# Side chains at a minibinder interface

The target is an AraC effector-binding domain-containing protein from Bacillota, possibly just one domain of it.

Target sequence: MEVEIVERNAFTAIGKKRTFSVENDAQKEKISQFWQEANANGDAERINELAEFATIDGILGVCQRNGDKMDYYIAIESELTPPEDMEKLTIPASKWAIFKSVGPLPSSIQKVWGYIYSQWFQACNYTHGNAPELEVYTEGDTTATDYYSEVWIPVVEKD

Starting minibinder, 94 residues: MSISKEELAERVFDKIVEEIEGEFNVEFTRDVDSIRTFKSPGFQFVVFKVTTDEGKELNAIVQYIAYKDHVTVEVFVIDKNGDSVFPEFSFTIN

A model of the two together, with the target as the first chain:
């Protein structure tokens, strides 16, 4: 699996947030439900249409731990003013480890998450940085064998 | 329904043998002392090492969800670079 390390400035995104309790994998099912609802009710399409000079190619899943809870955003990189039913968030400047995911959802990105925490962090010269984790979902057929997505992990070099 | 990481690894290894060995003409052994549990922000999984009869060391990545009356399981067999070596598969434990 190819990993790219890049440094990026802070950027803004706009979208919708849900807050979940971090408990016994409960958030996995609720995140999946959030995406299903956003796709069914048109929110994902509305969010994607708000892209403005975006440098990240896709809709973002933004994971941020906040104590015993997790905030999850379905968002797009944008400098626009958000509609009244959406929020703006700032993702801080960070060094990112970017992991490529090729294959149908959800299994392709689940495999990437498994690799990151079970193997990559065990062997790399980085620790987890102080920024949200990102999932990047490109346009396309998410059931295709060549569907492309990414996982972005904030990292800091070990010394 | 609860399942220990040891029982889950055993059940998954039996499925690896069933699904992969004949189709790909390979034999596996597993390292029972390699079983570890990991978490990410949306996933919990069990990992254990397997070795092919030609000496290739691989990891079985096991993602699972324990429901009241069953466990759903998804299995990835990957090399040291995180690349799939065999087709992924899924099954249910009742």
């Amino acid at each position: 699996m190819e990993v790219e390390i890049v440094e990026r400035n802070a950027f803004t995104a706009i979208g919708k947030k849900r807050t979940f309790s971090v408990e016994n994998d409960a958030q996995k099912e609720k995140i999946s439900q959030f995406w299903q609802e956003a796709n069914a009710n048109g929110d994902a399409e509305r969010i994607n249409e708000l892209a403005e000079f975006a440098t990240i190619d896709g809709i973002l899943g933004v994971c941020q731990r906040n104590g015993d809870k997790m905030d999850y955003y379905i968002a797009i990189e944008s400098e626009l003013t958000p509609p009244e039913d959406m929020e703006k968030l700032t993702i801080p400047a960070s060094k990112w480890a970017i992991f490529k995911s090729v294959g149908p959802l959800p299994s392709s990105i689940q495999k990437v998450w498994g690799y990151i925490y079970s193997q990559w962090f065990q062997a790399c010269n980085y620790t987890h940085g102080n920024a949200p984790e990102l999932e990047v979902y490109t346009e396309g057929d998410t059931t295709a064998t060549d569907y492309y997505s990414e996982v972005w992990i904030p990292v800091v070099e070990k010394d | 329904m609860s399942i220990s990481k040891e029982e889950l690894a055993e059940r998954v290894f039996d499925k690896i043998v069933e699904e992969i060995e004949g189709e790909f003409n390979v034999e596996f052994t597993r390292d029972v002392d390699s079983i570890r549990t990991f978490k990410s922000p949306g996933f919990q999984f069990v990992v254990f090492k397997v070795t092919t009869d030609e000496g290739k060391e691989l990891n079985a990545i096991v993602q699972y969800i324990a429901y009241k009356d069953h466990v759903t399981v998804e299995v990835f067999v990957i090399d040291k670079n995180g690349d799939s070596v065999f087709p992924e598969f899924s099954f249910t434990i009742n």

The site is largely helical, including target Gln27 to Ile31 and Ser107 to Gln119, with nearby strands and loops. All structures and binding outcomes here are computed, not measured. Each mutant makes replacements in the binder and is compared with its parent, the best design so far.

## Mutant 1

Does p.Gln63Asp bind more poorly than the start? No, predicted binding is stronger, and the replacement is kept. On strand 4, glutamine rests against target Lys28 and Gln110. Aspartate instead forms a salt bridge with Lys28, so charge pairing probably explains the gain.

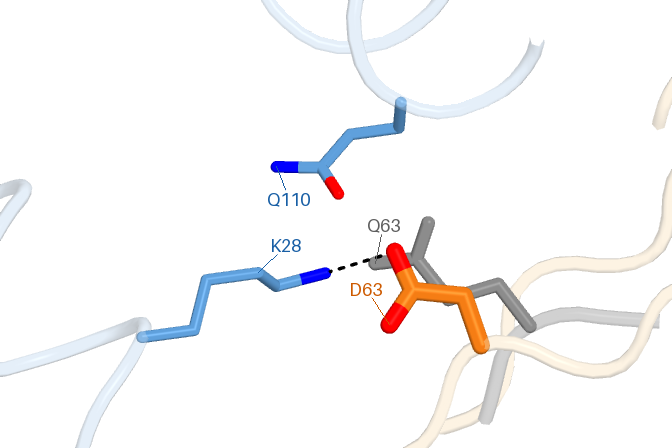
The p.Gln63Asp site, with the old side chain gray, the new one orange, and target Lys28 and Gln110 blue. Dashes in these pictures mark polar contacts in a single prediction; the description keeps to bonds found in a majority of the models.

## Mutant 2

Would p.Phe45Tyr strengthen the binder's grip? No, the modelled grip is far weaker. This strand 3 ring keeps touching target Gly114 but loses Trp113. The added hydroxyl may fit badly in a snug, nonpolar spot.

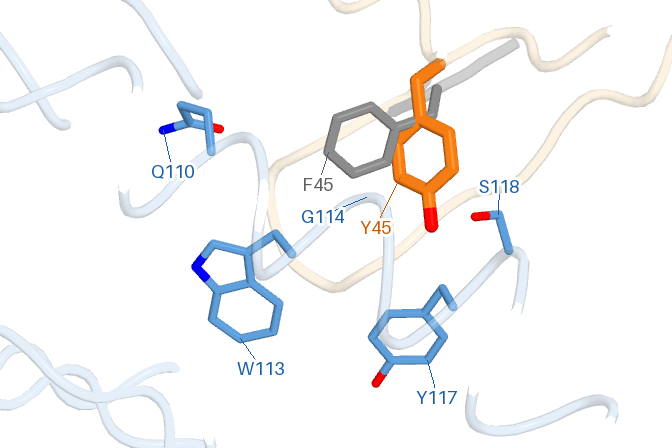
The p.Phe45Tyr site with target Trp113 and Gly114.

## Mutant 3

Does p.Asp79Leu + p.Lys80Tyr improve on the best design so far? No, predicted binding declines sharply. Both original residues, where strand 5 ends, hydrogen-bond through their backbones to target Gln119. The mutant cannot be placed reliably, leaving the cause unclear.

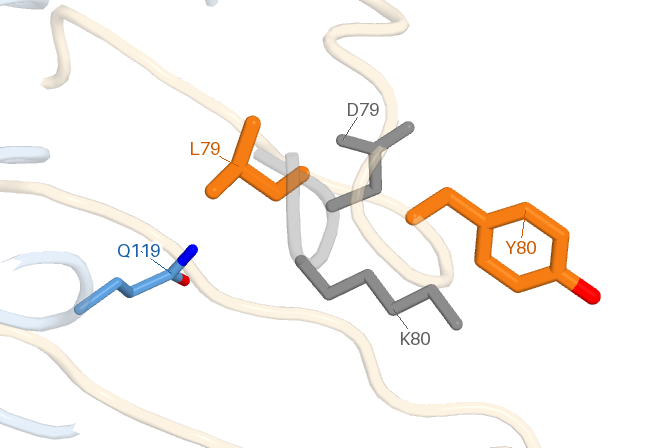
The p.Asp79Leu + p.Lys80Tyr mutant laid onto the earlier pose, beside target Gln119.

## Mutant 4

Where does p.Phe76Asp belong: stronger, weaker or unchanged? Far weaker, by prediction. The strand 5 phenylalanine lies against target Ser107 and Lys111, and aspartate yields no trustworthy arrangement. A small carboxylate probably cannot replace that broad packing surface.

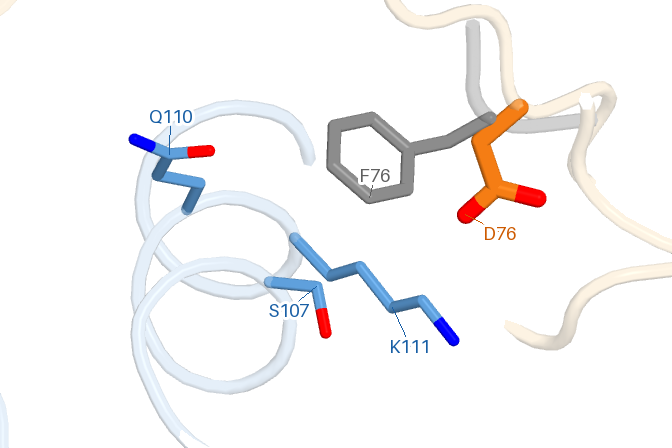
The p.Phe76Asp site with target Ser107, Gln110 and Lys111.

## Mutant 5

A colleague expects p.Phe38His + p.Glu74Arg to bind more poorly; do the predictions agree? Yes, they do. On strand 2, histidine retains target Tyr117 but loses Ser118. On strand 5, arginine gives up glutamate's hydrogen bond to target Ser107. Either replacement could be responsible.

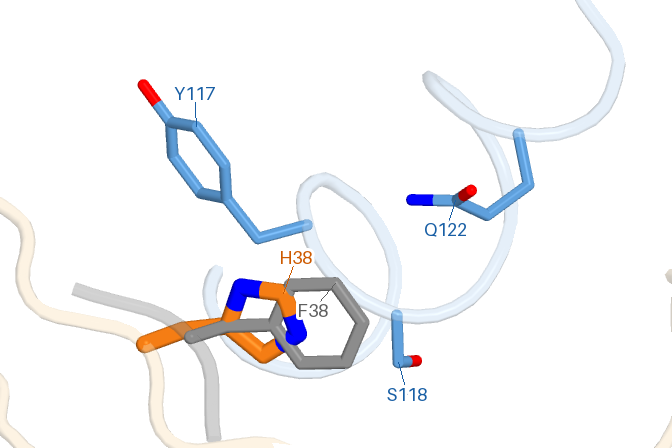
The p.Phe38His site with target Tyr117, Ser118 and Gln122.

## Mutant 6

Would p.Gly42Ile + p.Ile78Val tighten binding? Yes, computed binding strengthens, and both carry forward. The loop glycine only grazes target Lys28, Ile31 and Cys63, whereas isoleucine packs against them. On strand 5, valine keeps target Lys111 but loses Tyr115 and Gln119. Filling space beside the loop plausibly helps, though neither replacement is tested alone.

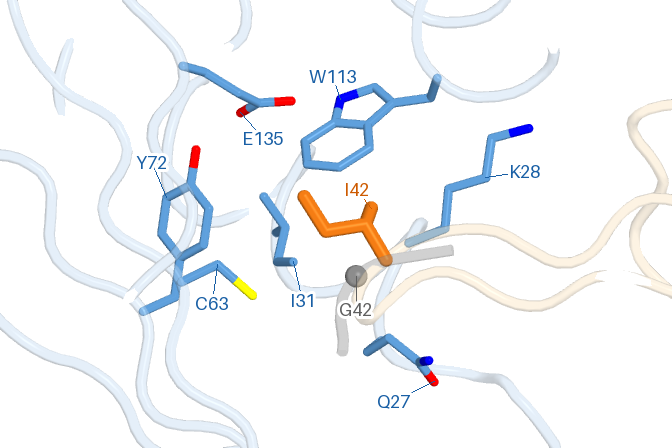
The p.Gly42Ile site with target Lys28, Ile31 and Cys63.

## Mutant 7

Compared with the best design so far, does p.Asp63His bind better? No, predicted binding declines. Histidine touches target Gln110 but forfeits the salt bridge to Lys28. Like glutamine, it lacks the negative charge this position appears to prefer.

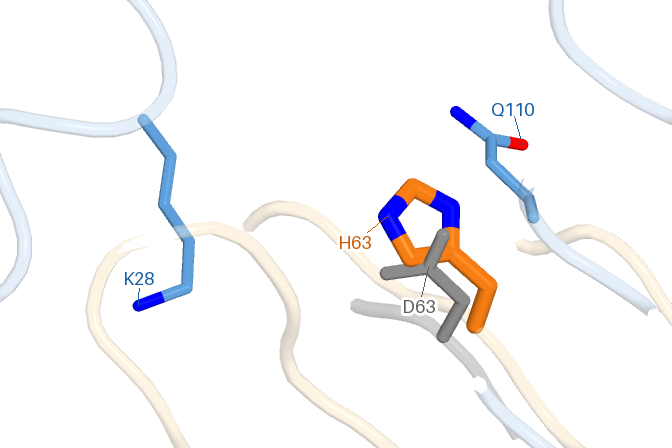
The p.Asp63His site with target Lys28 and Gln110.

## Mutant 8

Is p.Asn81Met stronger, weaker or unchanged? Essentially unchanged in the model. Either loop residue makes a backbone-to-backbone hydrogen bond with target Met1, which may explain why the side chain matters little.

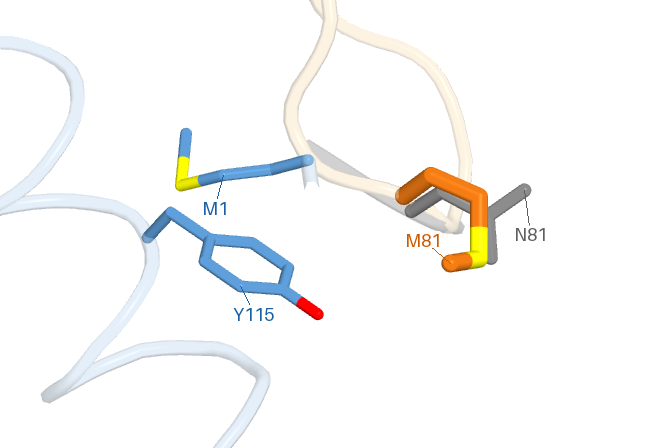
The p.Asn81Met site with target Met1 and Tyr115.

## Mutant 9

Is it true that p.Ile42Tyr + p.Ser84Glu binds more poorly? Yes, predicted binding is weaker. Tyrosine trades packing against target Lys28 and Ile31 for other contacts, including hydrogen bonds to the backbones of Gly61, Cys63 and Glu133. Binder Pro41 loses its bond to target Gln27. In another loop, glutamate replaces serine's hydrogen bond to target Lys111 with a salt bridge. The bulky ring may displace its loop, but the two effects cannot be separated.

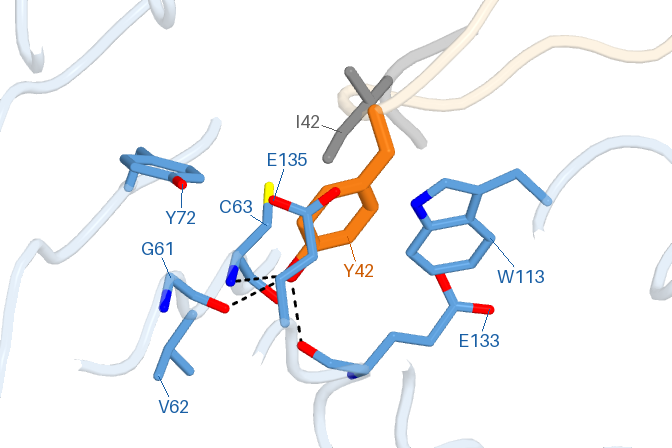
The p.Ile42Tyr site with target Gly61, Cys63 and Glu133.

## Mutant 10

Would p.Pro41Asn + p.Phe76Thr strengthen the grip? No, it is predicted to weaken greatly, and no dependable complex emerges. Beforehand, the loop proline contacts target Gln27 and Glu133, while phenylalanine covers target Ser107, Gln110 and Lys111. Mutant 4 makes the lost ring a suspect, without clearing asparagine.

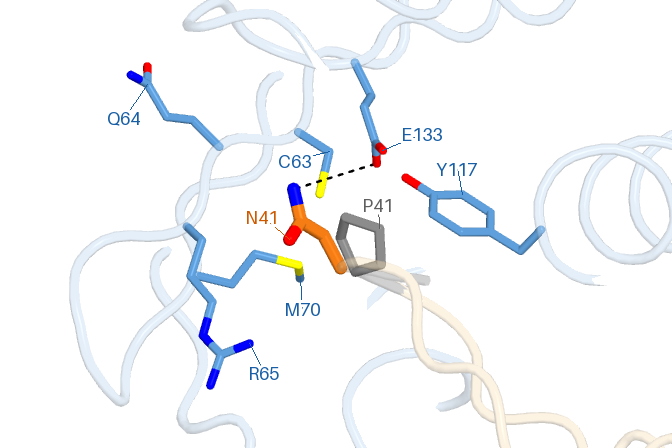
The p.Pro41Asn site with target Cys63, Met70 and Glu133.

## Mutant 11

Does p.Pro41Val improve on the best design so far? No, modelled binding is on a par. Valine preserves the backbone hydrogen bond to target Gln27 and exchanges packing against Glu133 for Cys63, Arg65 and Met70, apparently an even trade.

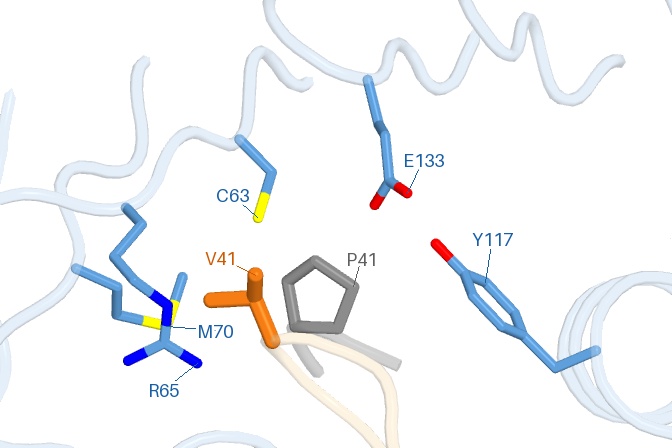
The p.Pro41Val site with target Cys63, Arg65 and Met70.

## Mutant 12

Which bin fits p.Ile61Leu: stronger, weaker or unchanged? Much weaker, as computed. Both strand 4 side chains touch target Gly114. Elsewhere, binder Lys80 loses its bond to target Gln119, and binder Ile42 shifts from target Lys28 to Trp113. Branching may matter this close to the helix, but the contacts hardly explain so large a drop.

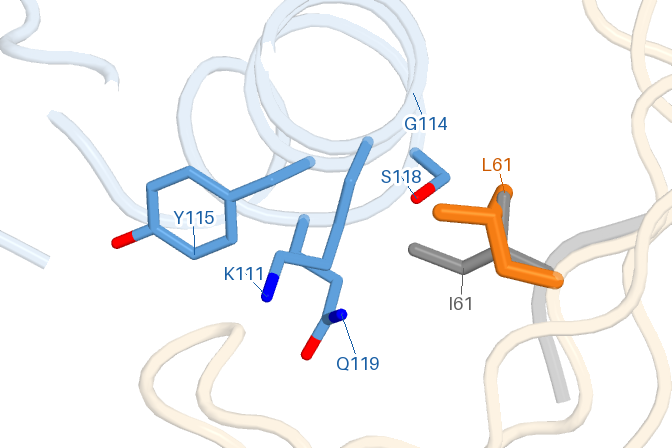
The p.Ile61Leu site with target Gly114 and Tyr115.

## Mutant 13

A colleague suspects p.Phe43Met + p.Val47Leu weakens binding; does it? Yes, predicted binding falls steeply. On strand 3, methionine keeps target Gln110 and Trp113 but loses Lys28, while leucine still meets target Ser118. Strand 5 also loses contacts. The larger leucine might crowd the interface, though its effect is not isolated.

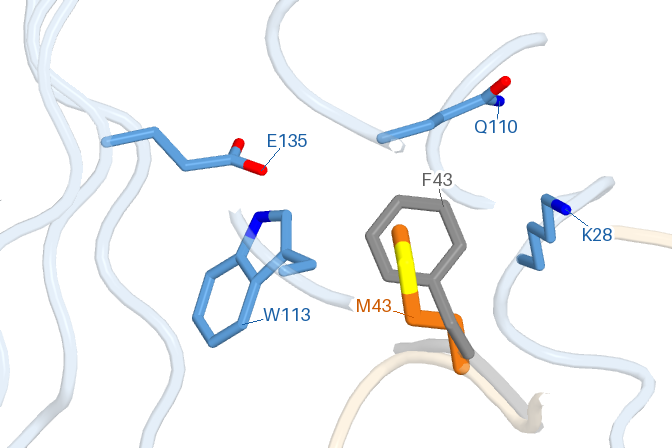
The p.Phe43Met site with target Lys28, Gln110 and Trp113.

## Mutant 14

Would p.Phe38Asn + p.Lys39Ser give a firmer hold? No, the modelled hold is far weaker. Asparagine still meets target Tyr117 and Ser118 but loses Gln122; serine, like lysine, only brushes Tyr117. Hydrogen bonds to target Gln27 and Glu29 disappear elsewhere. Polarity at binder position 38 may be unfavorable, although serine could contribute.

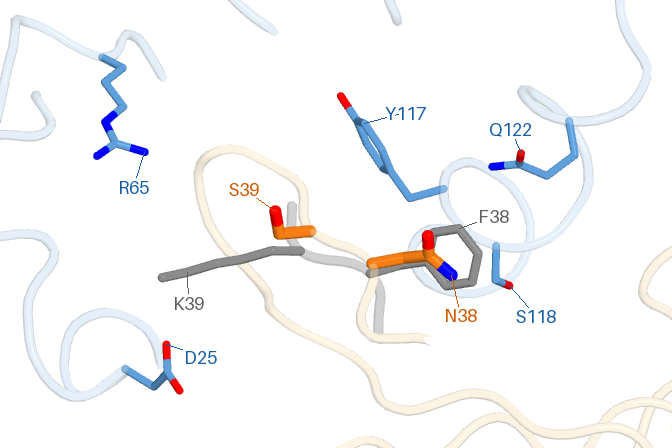
The p.Phe38Asn + p.Lys39Ser sites with target Asp25, Tyr117 and Ser118.

## Mutant 15

Against the best design so far, is p.Phe45Leu an improvement? No, predicted binding declines greatly. Leucine keeps target Gly114 but loses Trp113, just as tyrosine does. Together, these mutants suggest a need for phenylalanine's flat, unsubstituted ring.

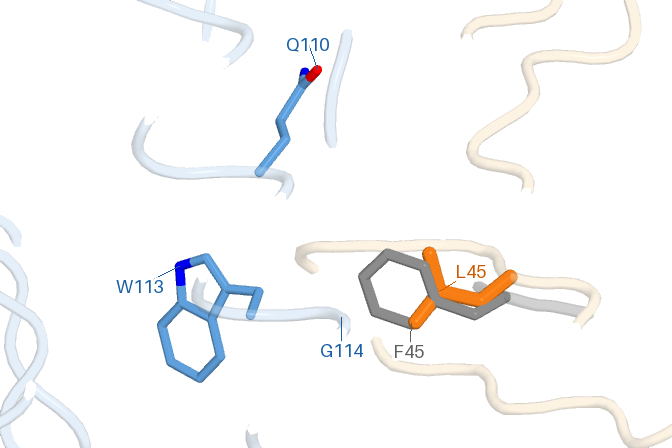
The p.Phe45Leu site with target Trp113 and Gly114.

## Mutant 16

How does p.Phe38Val + p.Glu74Ile sort: stronger, weaker or unchanged? Stronger, by prediction, and both are kept. Valine holds target Tyr117 and Ser118 while losing Gln122, and binder Arg36 gains a hydrogen bond to target Ser118's backbone. Isoleucine surrenders the bond to target Ser107 and scarcely reaches Gln110. A compact nonpolar residue seems sufficient at binder position 38, but credit belongs to the pair.

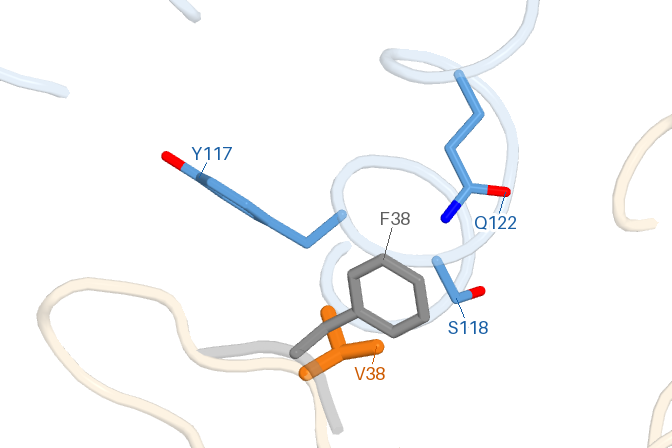
The p.Phe38Val site with target Tyr117, Ser118 and Gln122.

## Mutant 17

Does p.Phe43Gly bind more poorly, as a colleague supposes? No, computed binding is stronger, and glycine stays. The ring's packing against target Lys28, Gln110 and Trp113 disappears, and glycine only skims the surface. However, binder Pro41 gains target Cys63, Trp113 and Tyr117. Removing bulk may let the neighboring loop settle more favorably.

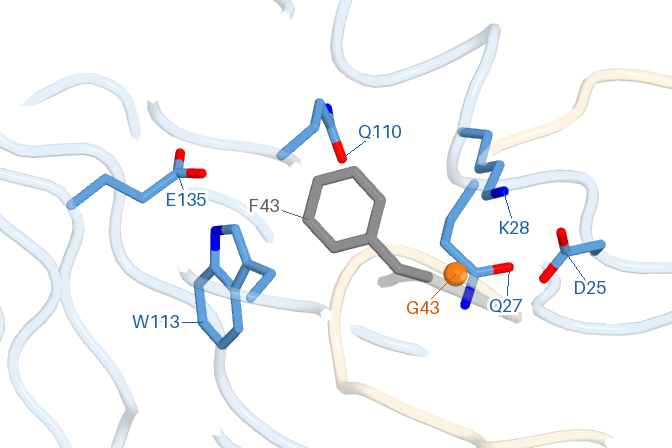
The p.Phe43Gly site with target Lys28, Gln110 and Trp113.

## Mutant 18

Would p.Ile65Phe strengthen the grip? No, predicted binding stays roughly level, so isoleucine remains. On strand 4, phenylalanine keeps target Lys28 and adds Glu29. Extra nonpolar surface probably offers little beside these charged residues.

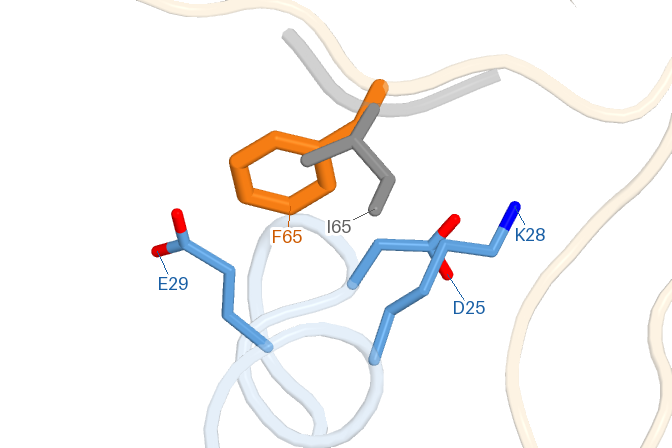
The p.Ile65Phe site with target Asp25, Lys28 and Glu29.

## What this target wants

The best design overall is mutant 17, predicted to bind far better than the start. It carries p.Phe38Val + p.Gly42Ile + p.Phe43Gly + p.Gln63Asp + p.Glu74Ile + p.Ile78Val.

Final sequence: MSISKEELAERVFDKIVEEIEGEFNVEFTRDVDSIRTVKSPIGQFVVFKVTTDEGKELNAIVDYIAYKDHVTVIVFVVDKNGDSVFPEFSFTIN

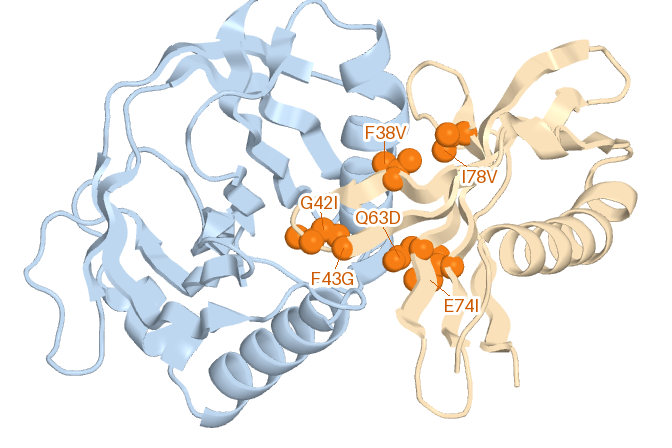
The final complex, with the target pale blue, the binder pale orange and side chains differing from the start as orange spheres.

The predictions favor a closely fitted nonpolar sheet face: binder Phe45 against target Trp113 and Gly114, binder Ile61 against target Gly114, and binder Phe76 against target Ser107, Gln110 and Lys111. They also favor binder Asp63 opposite target Lys28, and glycine at binder position 43. Binder Val38, Ile42, Ile74 and Val78 have support only from paired replacements, while positions 41, 65 and 81 each tolerate the single replacement tried.

In the binder, the predictions argue against tyrosine or leucine at 45, leucine at 61, aspartate at 76 and losing the charge at 63. Less certainly, they disfavor polar residues at 38 and a bulky ring at 42.